# Side-chain replacements in a minibinder for a fatty acid metabolism regulator protein

Target, the fatty acid metabolism regulator protein from Mycobacteriales: MTSTRSGDSAAAERIRHAAIASFAEVGYGGTSTRQIAKRLNMSAAAMYPHYRSKEELLFAIAVEGHRGVLSALRAVDDETLSDGERLRIVVEEFTRWQAEHHELAKVVQYEMHGLTREHYREITAIRRDTSEVLAAIVRRGVEAGEFTVAAPDDAVLALSSLCVDVCRWFPSRTHRDPVALGRAYGDLAVRMVR

Starting minibinder, 82 residues: LSEAELATPAGREKHSIAKAMDDFWELRDLAALALYRARQRERKARWRAEHGDGGDPEDEMERDDRDNQELYHRLIDEHERQ

Modelled complex:
């Protein structure tokens, strides 16, 4: 009998966590799998079953981050609400996620050059699905007359830019609560499109 | 989007938004590569200044990660033919 779950064992999770910290600190090119193994008191043999190369590890991290965001947005989007409330909630969650997972977000935004072409295309497909969550709300809000923005693509671009940039500066001296920041950005999003 | 979808105002709007977001991410990814390469050059120069002209120790860390992964897929296929 074979397992149907592709492995996200405790060991694999520890390896990804250590890699995220190292990539964020010294960059993808400044990290080796040997250095990661050493930090975890693991042999290369213990790491190999989980990740066969640094690139495969980066890809796993990128998938985790991008699928994590997409799943989070889809989980909070409620089509029974007005498009204004949908937008508020989705932007709130997007912002909260970026703030809460700022190291992971930073790695996946700055180290994409480490991926193979094939893996980059897989990540790009997830990015498009994530953008569509916001885009679908904005399109319907404009079509229904609830949102008055002149250019829907400008609104989607502006909101996406605000949310994804959070990882570049969060946490700061004055903003350290991902939940509070999410609520603030959700409110701003609605004000932007009305 | 199919050709039939692009013949409608709604389809053209959906296409416009999708294109803007593709462009947004591609340009951010290329900017990240540029910053990375600048830091890479600076790190190498500083290491050489401190240790002489010996090789970078994690070296040629997989041939500078396969020449910054083949100069980031040839500048994301020349910014997708722009």
């Amino acid at each position: 009998m074979t397992s149907t779950r592709s492995g996200d064992s405790a060991a694999a999770e520890r390896i990804r966590h250590a890699a995220i910290a190292s990539f964020a600190e010294v960059g993808y090119g400044g990290t080796s799998t040997r250095q990661i193994a050493k930090r975890l008191n693991m042999s290369a043999a213990a790491m190999y079953p989980h990740y066969r190369s640094k690139e495969e590890l980066l890809f796993a991290i990128a998938v985790e981050g991008h699928r994590g965001v997409l799943s989070a947005l889809r989980a909070v989007d409620d089509e029974t609400l007005s498009d204004g409330e949908r937008l508020r909630i989705v932007v709130e969650e997007f912002t909260r996620w970026q703030a809460e997972h700022h190291e992971l977000a930073k790695v996946v935004q700055y180290e994409m050059h480490g991926l193979t072409r094939e893996h980059y295309r897989e990540i790009t497909a997830i990015r498009r699905d994530t953008s569509e969550v916001l885009a679908a709300i904005v399109r319907r809000g404009v079509e229904a007359g609830e949102f008055t923005v002149a250019a829907p693509d400008d609104a989607v671009l502006a909101l996406s830019s605000l949310c994804v940039d959070v990882c570049r500066w969060f946490p700061s001296r004055t903003h350290r609560d991902p939940v509070a920041l999410g609520r603030a950005y959700g409110d701003l999003a609605v004000r932007m499109v009305r | 989007l199919s050709e039939a979808e692009l013949a409608t105002p709604a389809g053209r709007e959906k296409h416009s938004i999708a294109k803007a977001m593709d462009d947004f991410w591609e340009l951010r990814d290329l900017a990240a590569l540029a910053l990375y390469r600048a830091r890479q050059r600076e790190r190498k120069a500083r290491w050489r200044a401190e240790h002489g002209d010996g090789g970078d120790p994690e070296d040629e860390m997989e041939r500078d990660d396969r020449d910054n992964q083949e100069l980031y897929h040839r500048l994301i296929d020349e910014h997708e033919r722009q």

The site is an extended, mostly helical surface. The binder's second helix runs from target Arg139, Pro152 and Asp153, across a nonpolar patch formed by target Val156, Leu157 and Val164, toward target His113 and Tyr120. A binder loop region meets target residues 28–31 and 112–120. All structures and effects on binding described here are computed, not measured.

Each candidate carries one replacement in the binder and is compared with the reference, the best design up to that point. The starting design is the first reference.

## The middle of helix 2 and the binder loop

Arg28→Lys replaces a helix 2 residue that hydrogen-bonds to target Gln109. Predicted binding is unchanged. Lysine keeps the hydrogen bond and also rests against Gln109, which suggests that either long, basic donor can serve here. Arg28 is retained.

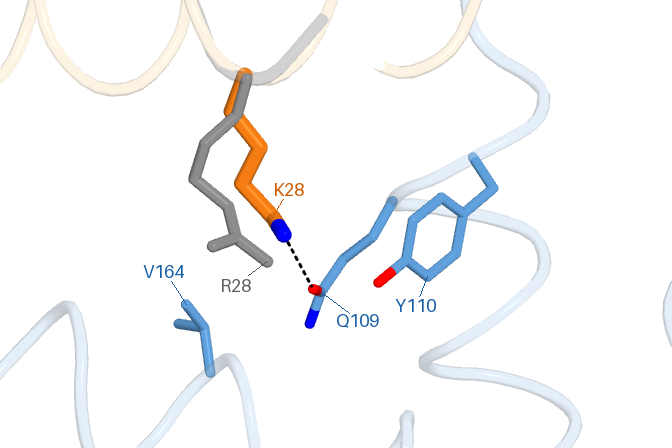
Binder Arg28→Lys, with the old side chain in gray, the new one in orange, and target Gln109, Tyr110 and Val164 in blue. The close-ups each come from a single predicted structure, whose polar contacts are dashed; a bond that most other predictions lack is treated as absent in the text.

In the binder loop, Gln69→Arg alters a residue that hydrogen-bonds to the backbone of target Gly114, Leu115 and Thr116 and lies against Thr116. The candidate shows no appreciable change in predicted binding, so Gln69 stays. Arginine keeps only the bond to Gly114 and packs against Gly114 and Leu115, while binder Tyr36 loses its bond to the backbone of target Gly29. The new packing may offset the lost polar contacts.

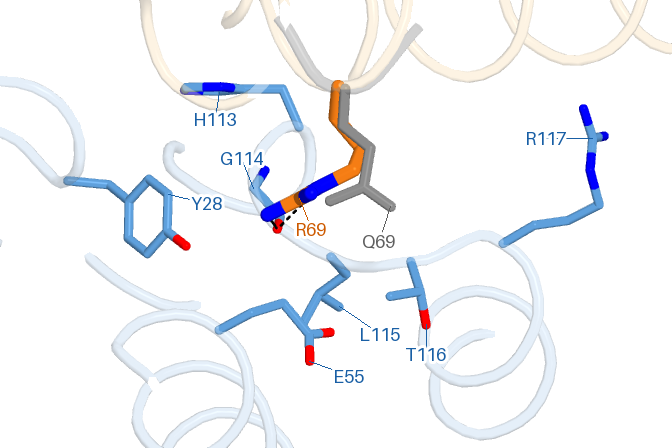
Binder Gln69→Arg beside target Gly114, Leu115 and Thr116.

Ala32→Met lengthens a small helix 2 side chain that touches target Tyr110. Predicted binding remains level with the reference. Methionine reaches both Gln109 and Tyr110 of the target, and binder Arg28 gains contact with target Val164 and a salt bridge to target Asp165. Binder Gln69, however, stops packing against target Thr116. There appears to be room for a larger residue, but the added contacts bring no net benefit, and Ala32 is kept.

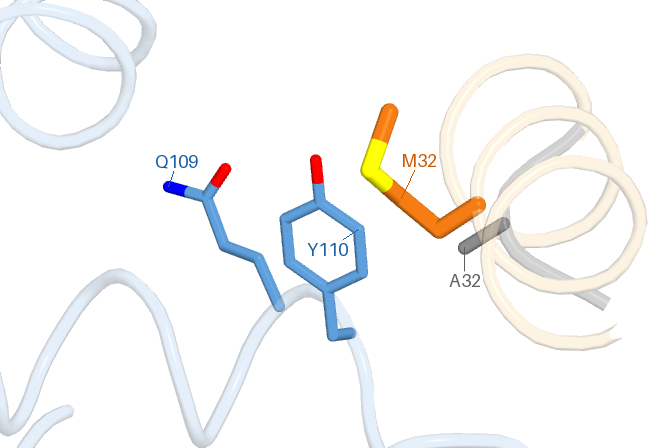
Binder Ala32→Met with target Gln109 and Tyr110.

Met61→Leu places a branched side chain in the binder loop, where methionine lies across target Gly29, Gly30 and Thr31. This leaves predicted binding essentially unchanged. Leucine makes no persistent contact with the target. The bond from binder Tyr36 to target Gly29 also disappears, as does the packing of binder His73 against target Thr116. These contacts may contribute little, and the reference keeps Met61.

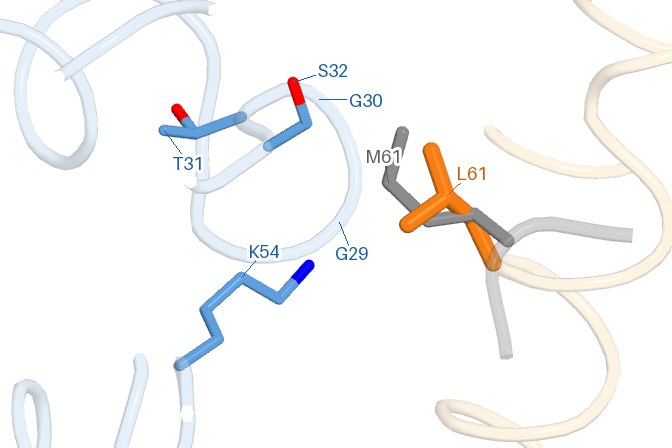
Binder Met61→Leu near target Gly29, Gly30, Thr31 and Ser32.

## The N-terminal end of helix 2

Lys14→Arg exchanges one basic residue for another where the binder touches target Arg139, itself positively charged. Predicted binding is unaffected. Arginine makes the same contact and leaves like charges close together, so any repulsion presumably persists. Lys14 remains.

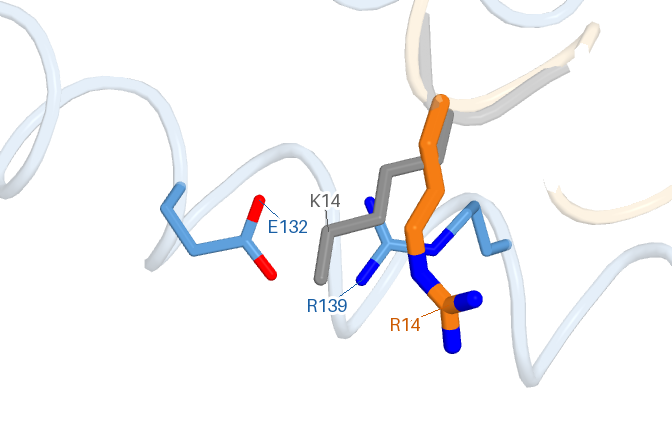
Binder Lys14→Arg with target Glu132 and Arg139.

Glu13→Leu substitutes a nonpolar side chain for an acidic one that rests on target Pro152. Predicted binding is improved, and this candidate becomes the reference. Leucine contacts both Pro152 and Arg139 of the target. Nearby, binder Ser16 gains packing against target Asp153, while binder Ile17 loses contact with Pro152. A proline ring and the aliphatic stem of an arginine both offer hydrocarbon surface, which probably suits leucine better than a carboxylate that is costly to remove from water.

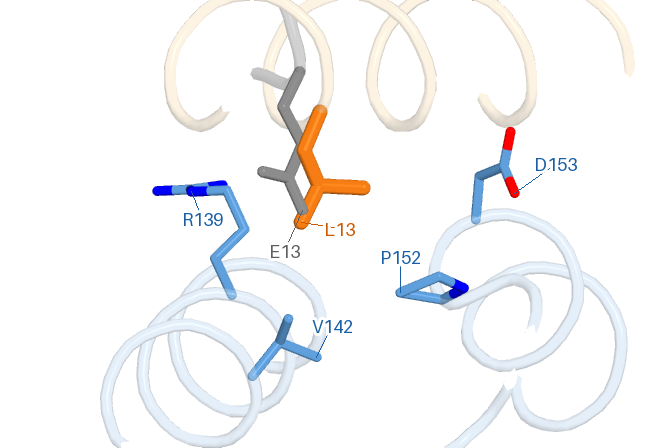
Binder Glu13→Leu among target Arg139, Val142, Pro152 and Asp153.

## Polar contacts along helix 2

Asp29→Gln puts a longer, neutral amide in place of an aspartate that forms a salt bridge with target Arg127 and both touches and hydrogen-bonds to target Tyr120. Predicted binding is sharply reduced. The binder can no longer be placed reliably on the target, so no contacts can be assigned to the glutamine. A likely explanation is that the short carboxylate satisfies both partners at once, although the effects of charge and length cannot be separated. Asp29 is retained.

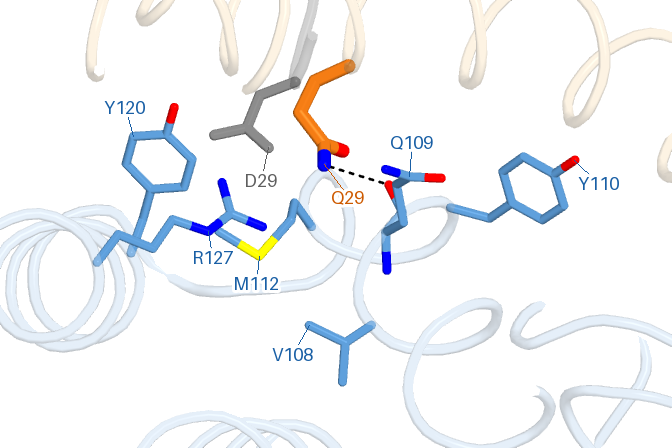
Binder Asp29→Gln with target Met112, Tyr120 and Arg127.

Ser16→Glu introduces a negative charge where serine lies against target Asp153 and hydrogen-bonds to it. Predicted binding is about that of the reference, which keeps Ser16. Glutamate only grazes Asp153, and binder Phe24 gains contact with target Ser160. The serine's bond seems dispensable, and the flexible glutamate may hold its charge away from the aspartate.

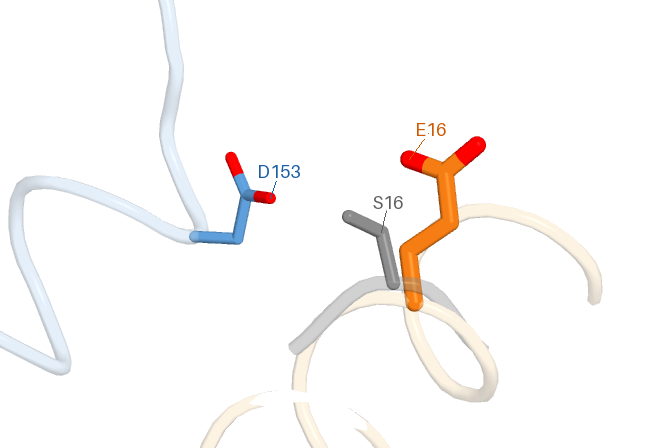
Binder Ser16→Glu next to target Asp153.

## Around target His113

Tyr36→Leu removes an aromatic side chain on helix 2 that contacts target Gly29 and His113 and hydrogen-bonds to the Gly29 backbone. No clear change in predicted binding follows. Leucine preserves only the His113 contact, implying that the interactions with Gly29 provide little net benefit. The replacement is not carried forward.

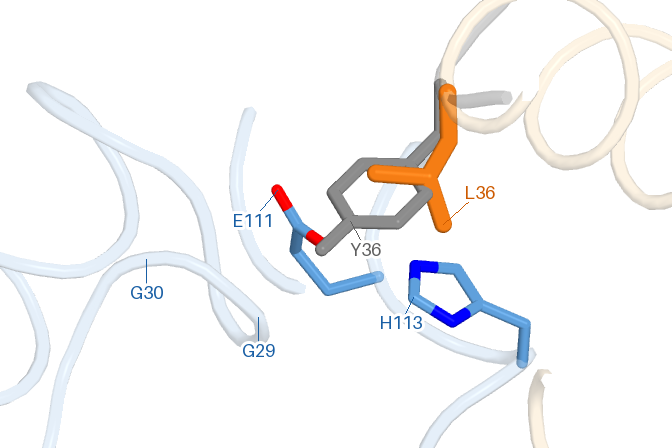
Binder Tyr36→Leu with target Gly29, Gly30, Glu111 and His113.

Tyr72→Phe deletes the hydroxyl from a binder loop residue that sits against target Met112, His113 and Tyr120. The replacement improves predicted binding and joins Leu13 in the reference. Phenylalanine stays against His113 and Tyr120 but no longer contacts Met112, so the contacts alone do not explain the gain. The hydroxyl has no hydrogen bond to the target in the preceding model, and removing it may avoid the cost of partly burying an unpaired polar group.

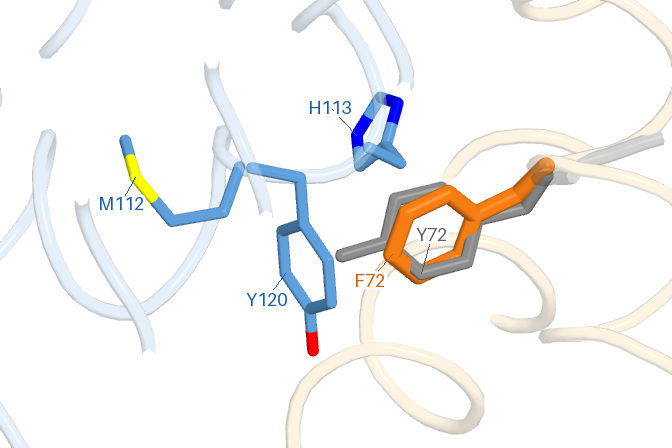
Binder Tyr72→Phe beside target Met112, His113 and Tyr120.

## The early turns of helix 2

Ala20→Gly takes away a methyl group that touches target Leu157. Predicted binding holds steady. Glycine makes only marginal contact with Leu157, while binder Leu13 gains contact with target Asp153. The methyl group appears to be a minor part of the interface, perhaps because binder Met21 and Phe24 also cover Leu157. Ala20 stays.

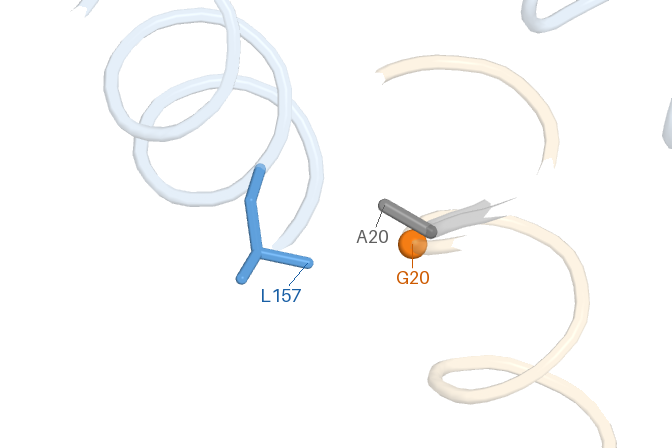
Binder Ala20→Gly with target Leu157.

Asp22→Leu exchanges the salt-bridge partner of target Arg128 for a nonpolar residue. The candidate matches the reference in predicted binding and is not adopted. The bridge is gone, and leucine merely brushes target Thr124. Salt bridges that compete with water often yield little net stabilization, which may be the case here.

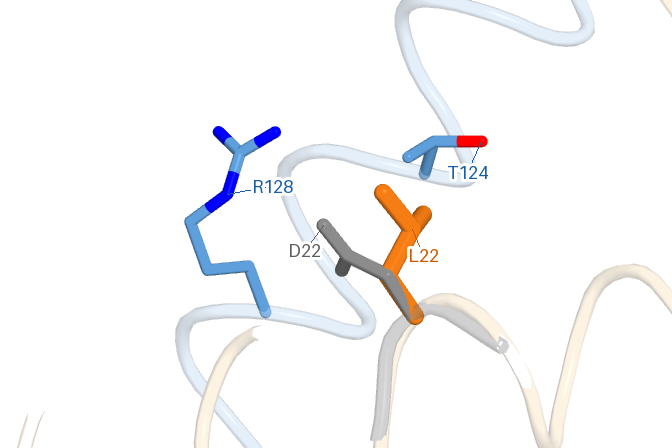
Binder Asp22→Leu near target Thr124 and Arg128.

His15→Gln changes a helix 2 residue that has no lasting contact with the target. Predicted binding is unchanged. Glutamine likewise finds no stable partner, consistent with a position outside the interface, and His15 is kept.

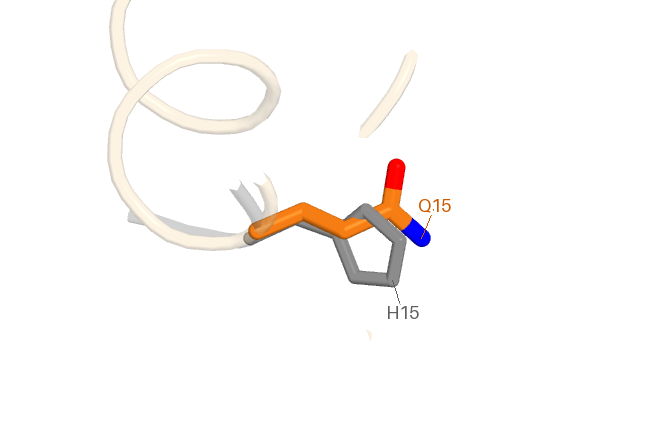
Binder His15→Gln, with no target residue near enough to be drawn.

Asp22→Val places a short, β-branched side chain at the position that pairs with target Arg128. Predicted binding shows no appreciable shift. Valine makes no sustained contact with the target. Together with the leucine candidate, this suggests that the salt bridge is not essential, although Asp22 remains in the reference.

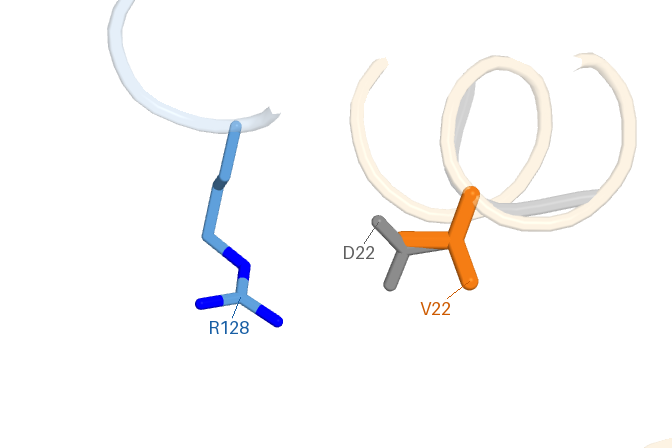
Binder Asp22→Val with target Arg128.

Ile17→Gln brings a polar amide to a position where isoleucine lies against target Ala135, Arg139, Asp153 and Val156. In predicted binding, the candidate is comparable to the reference. Glutamine loses Val156 but keeps the other contacts and adds a hydrogen bond to Arg139. That bond may compensate for the lost nonpolar packing. Ile17 is retained.

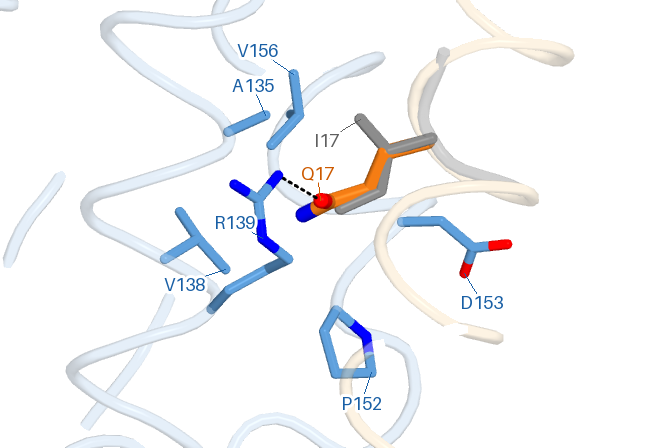
Binder Ile17→Gln among target Ala135, Arg139, Asp153 and Val156.

## The two flanks of the helix 2 interface

Tyr36→Ala cuts back to a methyl group a side chain that, in the current reference, rests on target Gly29 and His113. Predicted binding is improved, and Ala36 is carried forward with Leu13 and Phe72. Alanine itself scarcely reaches His113, and the new contacts arise elsewhere. Binder Trp25 hydrogen-bonds to target Ser131, while binder Arg39 bonds to the backbone of target Glu25 and lies against target Val26. Since leucine at position 36 gives no gain in an earlier reference, losing the ring is probably not enough. A much smaller side chain may let the helix settle more favorably against the target.

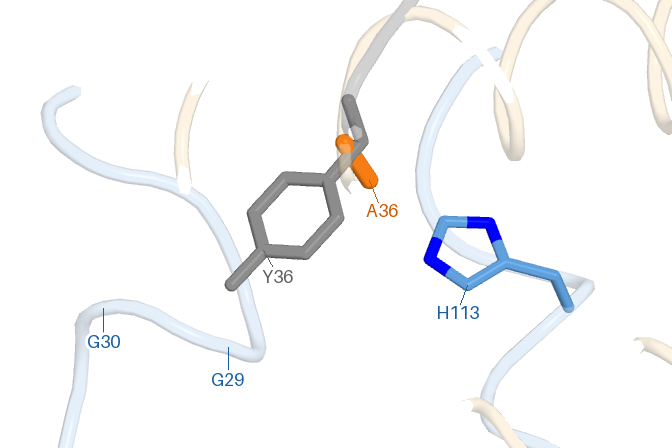
Binder Tyr36→Ala with target Gly29, Gly30 and His113.

Ser16→Tyr sets a large aromatic residue where serine hydrogen-bonds to target Asp153. Predicted binding stays about the same, and Ser16 is kept. Tyrosine makes only glancing contact with Asp153, and binder Glu58 loses a hydrogen bond to target Gln35. As with glutamate, the result suggests a peripheral position that can accommodate a larger side chain and do without the serine's bond.

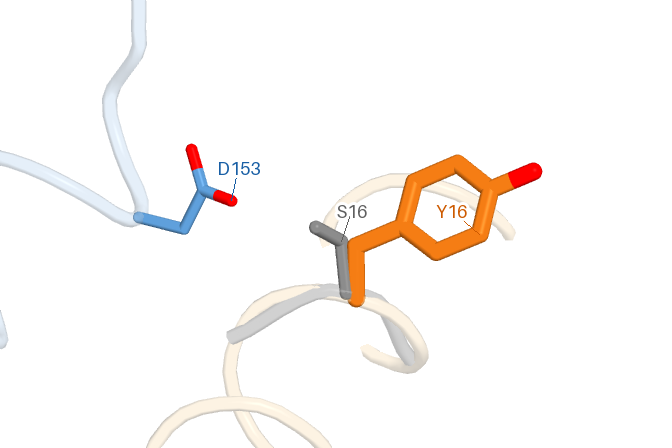
Binder Ser16→Tyr next to target Asp153.

## The interface as a whole

The best design combines Glu13→Leu, Tyr36→Ala and Tyr72→Phe, and its predicted binding is greatly improved over that of the starting design. Its interface is modelled with confidence.

Final minibinder: LSEAELATPAGRLKHSIAKAMDDFWELRDLAALALARARQRERKARWRAEHGDGGDPEDEMERDDRDNQELFHRLIDEHERQ

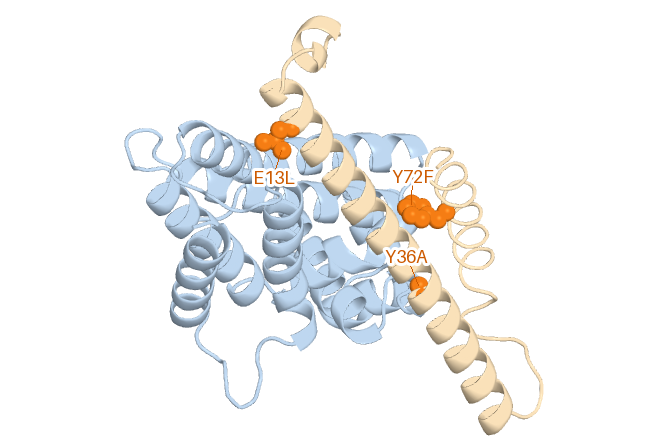
The whole final complex, with the target in pale blue, the binder in pale orange, and the side chains that differ from the start as orange spheres.

The predictions favor a binder that keeps a short acidic side chain at position 29, where it can engage target Tyr120 and Arg127. They also favor a nonpolar residue such as leucine at position 13 against target Arg139 and Pro152, an aromatic ring without a hydroxyl at position 72 against target His113 and Tyr120, and a small residue at position 36.

In the final model, binder Met21, Phe24 and Trp25 cover the target's nonpolar patch at Val156, Leu157 and Val164. In the binder loop, His73 hydrogen-bonds to the target backbone, and Glu58, Asp65 and Asp77 pair with target Arg34, Lys54 and Arg117, respectively. These contacts suggest large hydrophobic side chains at the helix's center and complementary polar ones in the loop, but none of these positions is varied, so their importance is inferred from structure alone.

Binder positions 14, 15, 16, 17, 20, 22, 28, 32, 61 and 69 tolerate the replacements examined without a predicted gain, so a contact made or lost is by itself a poor guide to predicted binding. The predictions argue most strongly against exchanging Asp29 for a longer, neutral amide, and more moderately against glutamate at position 13, bulk at position 36 and a hydroxyl on the ring at position 72.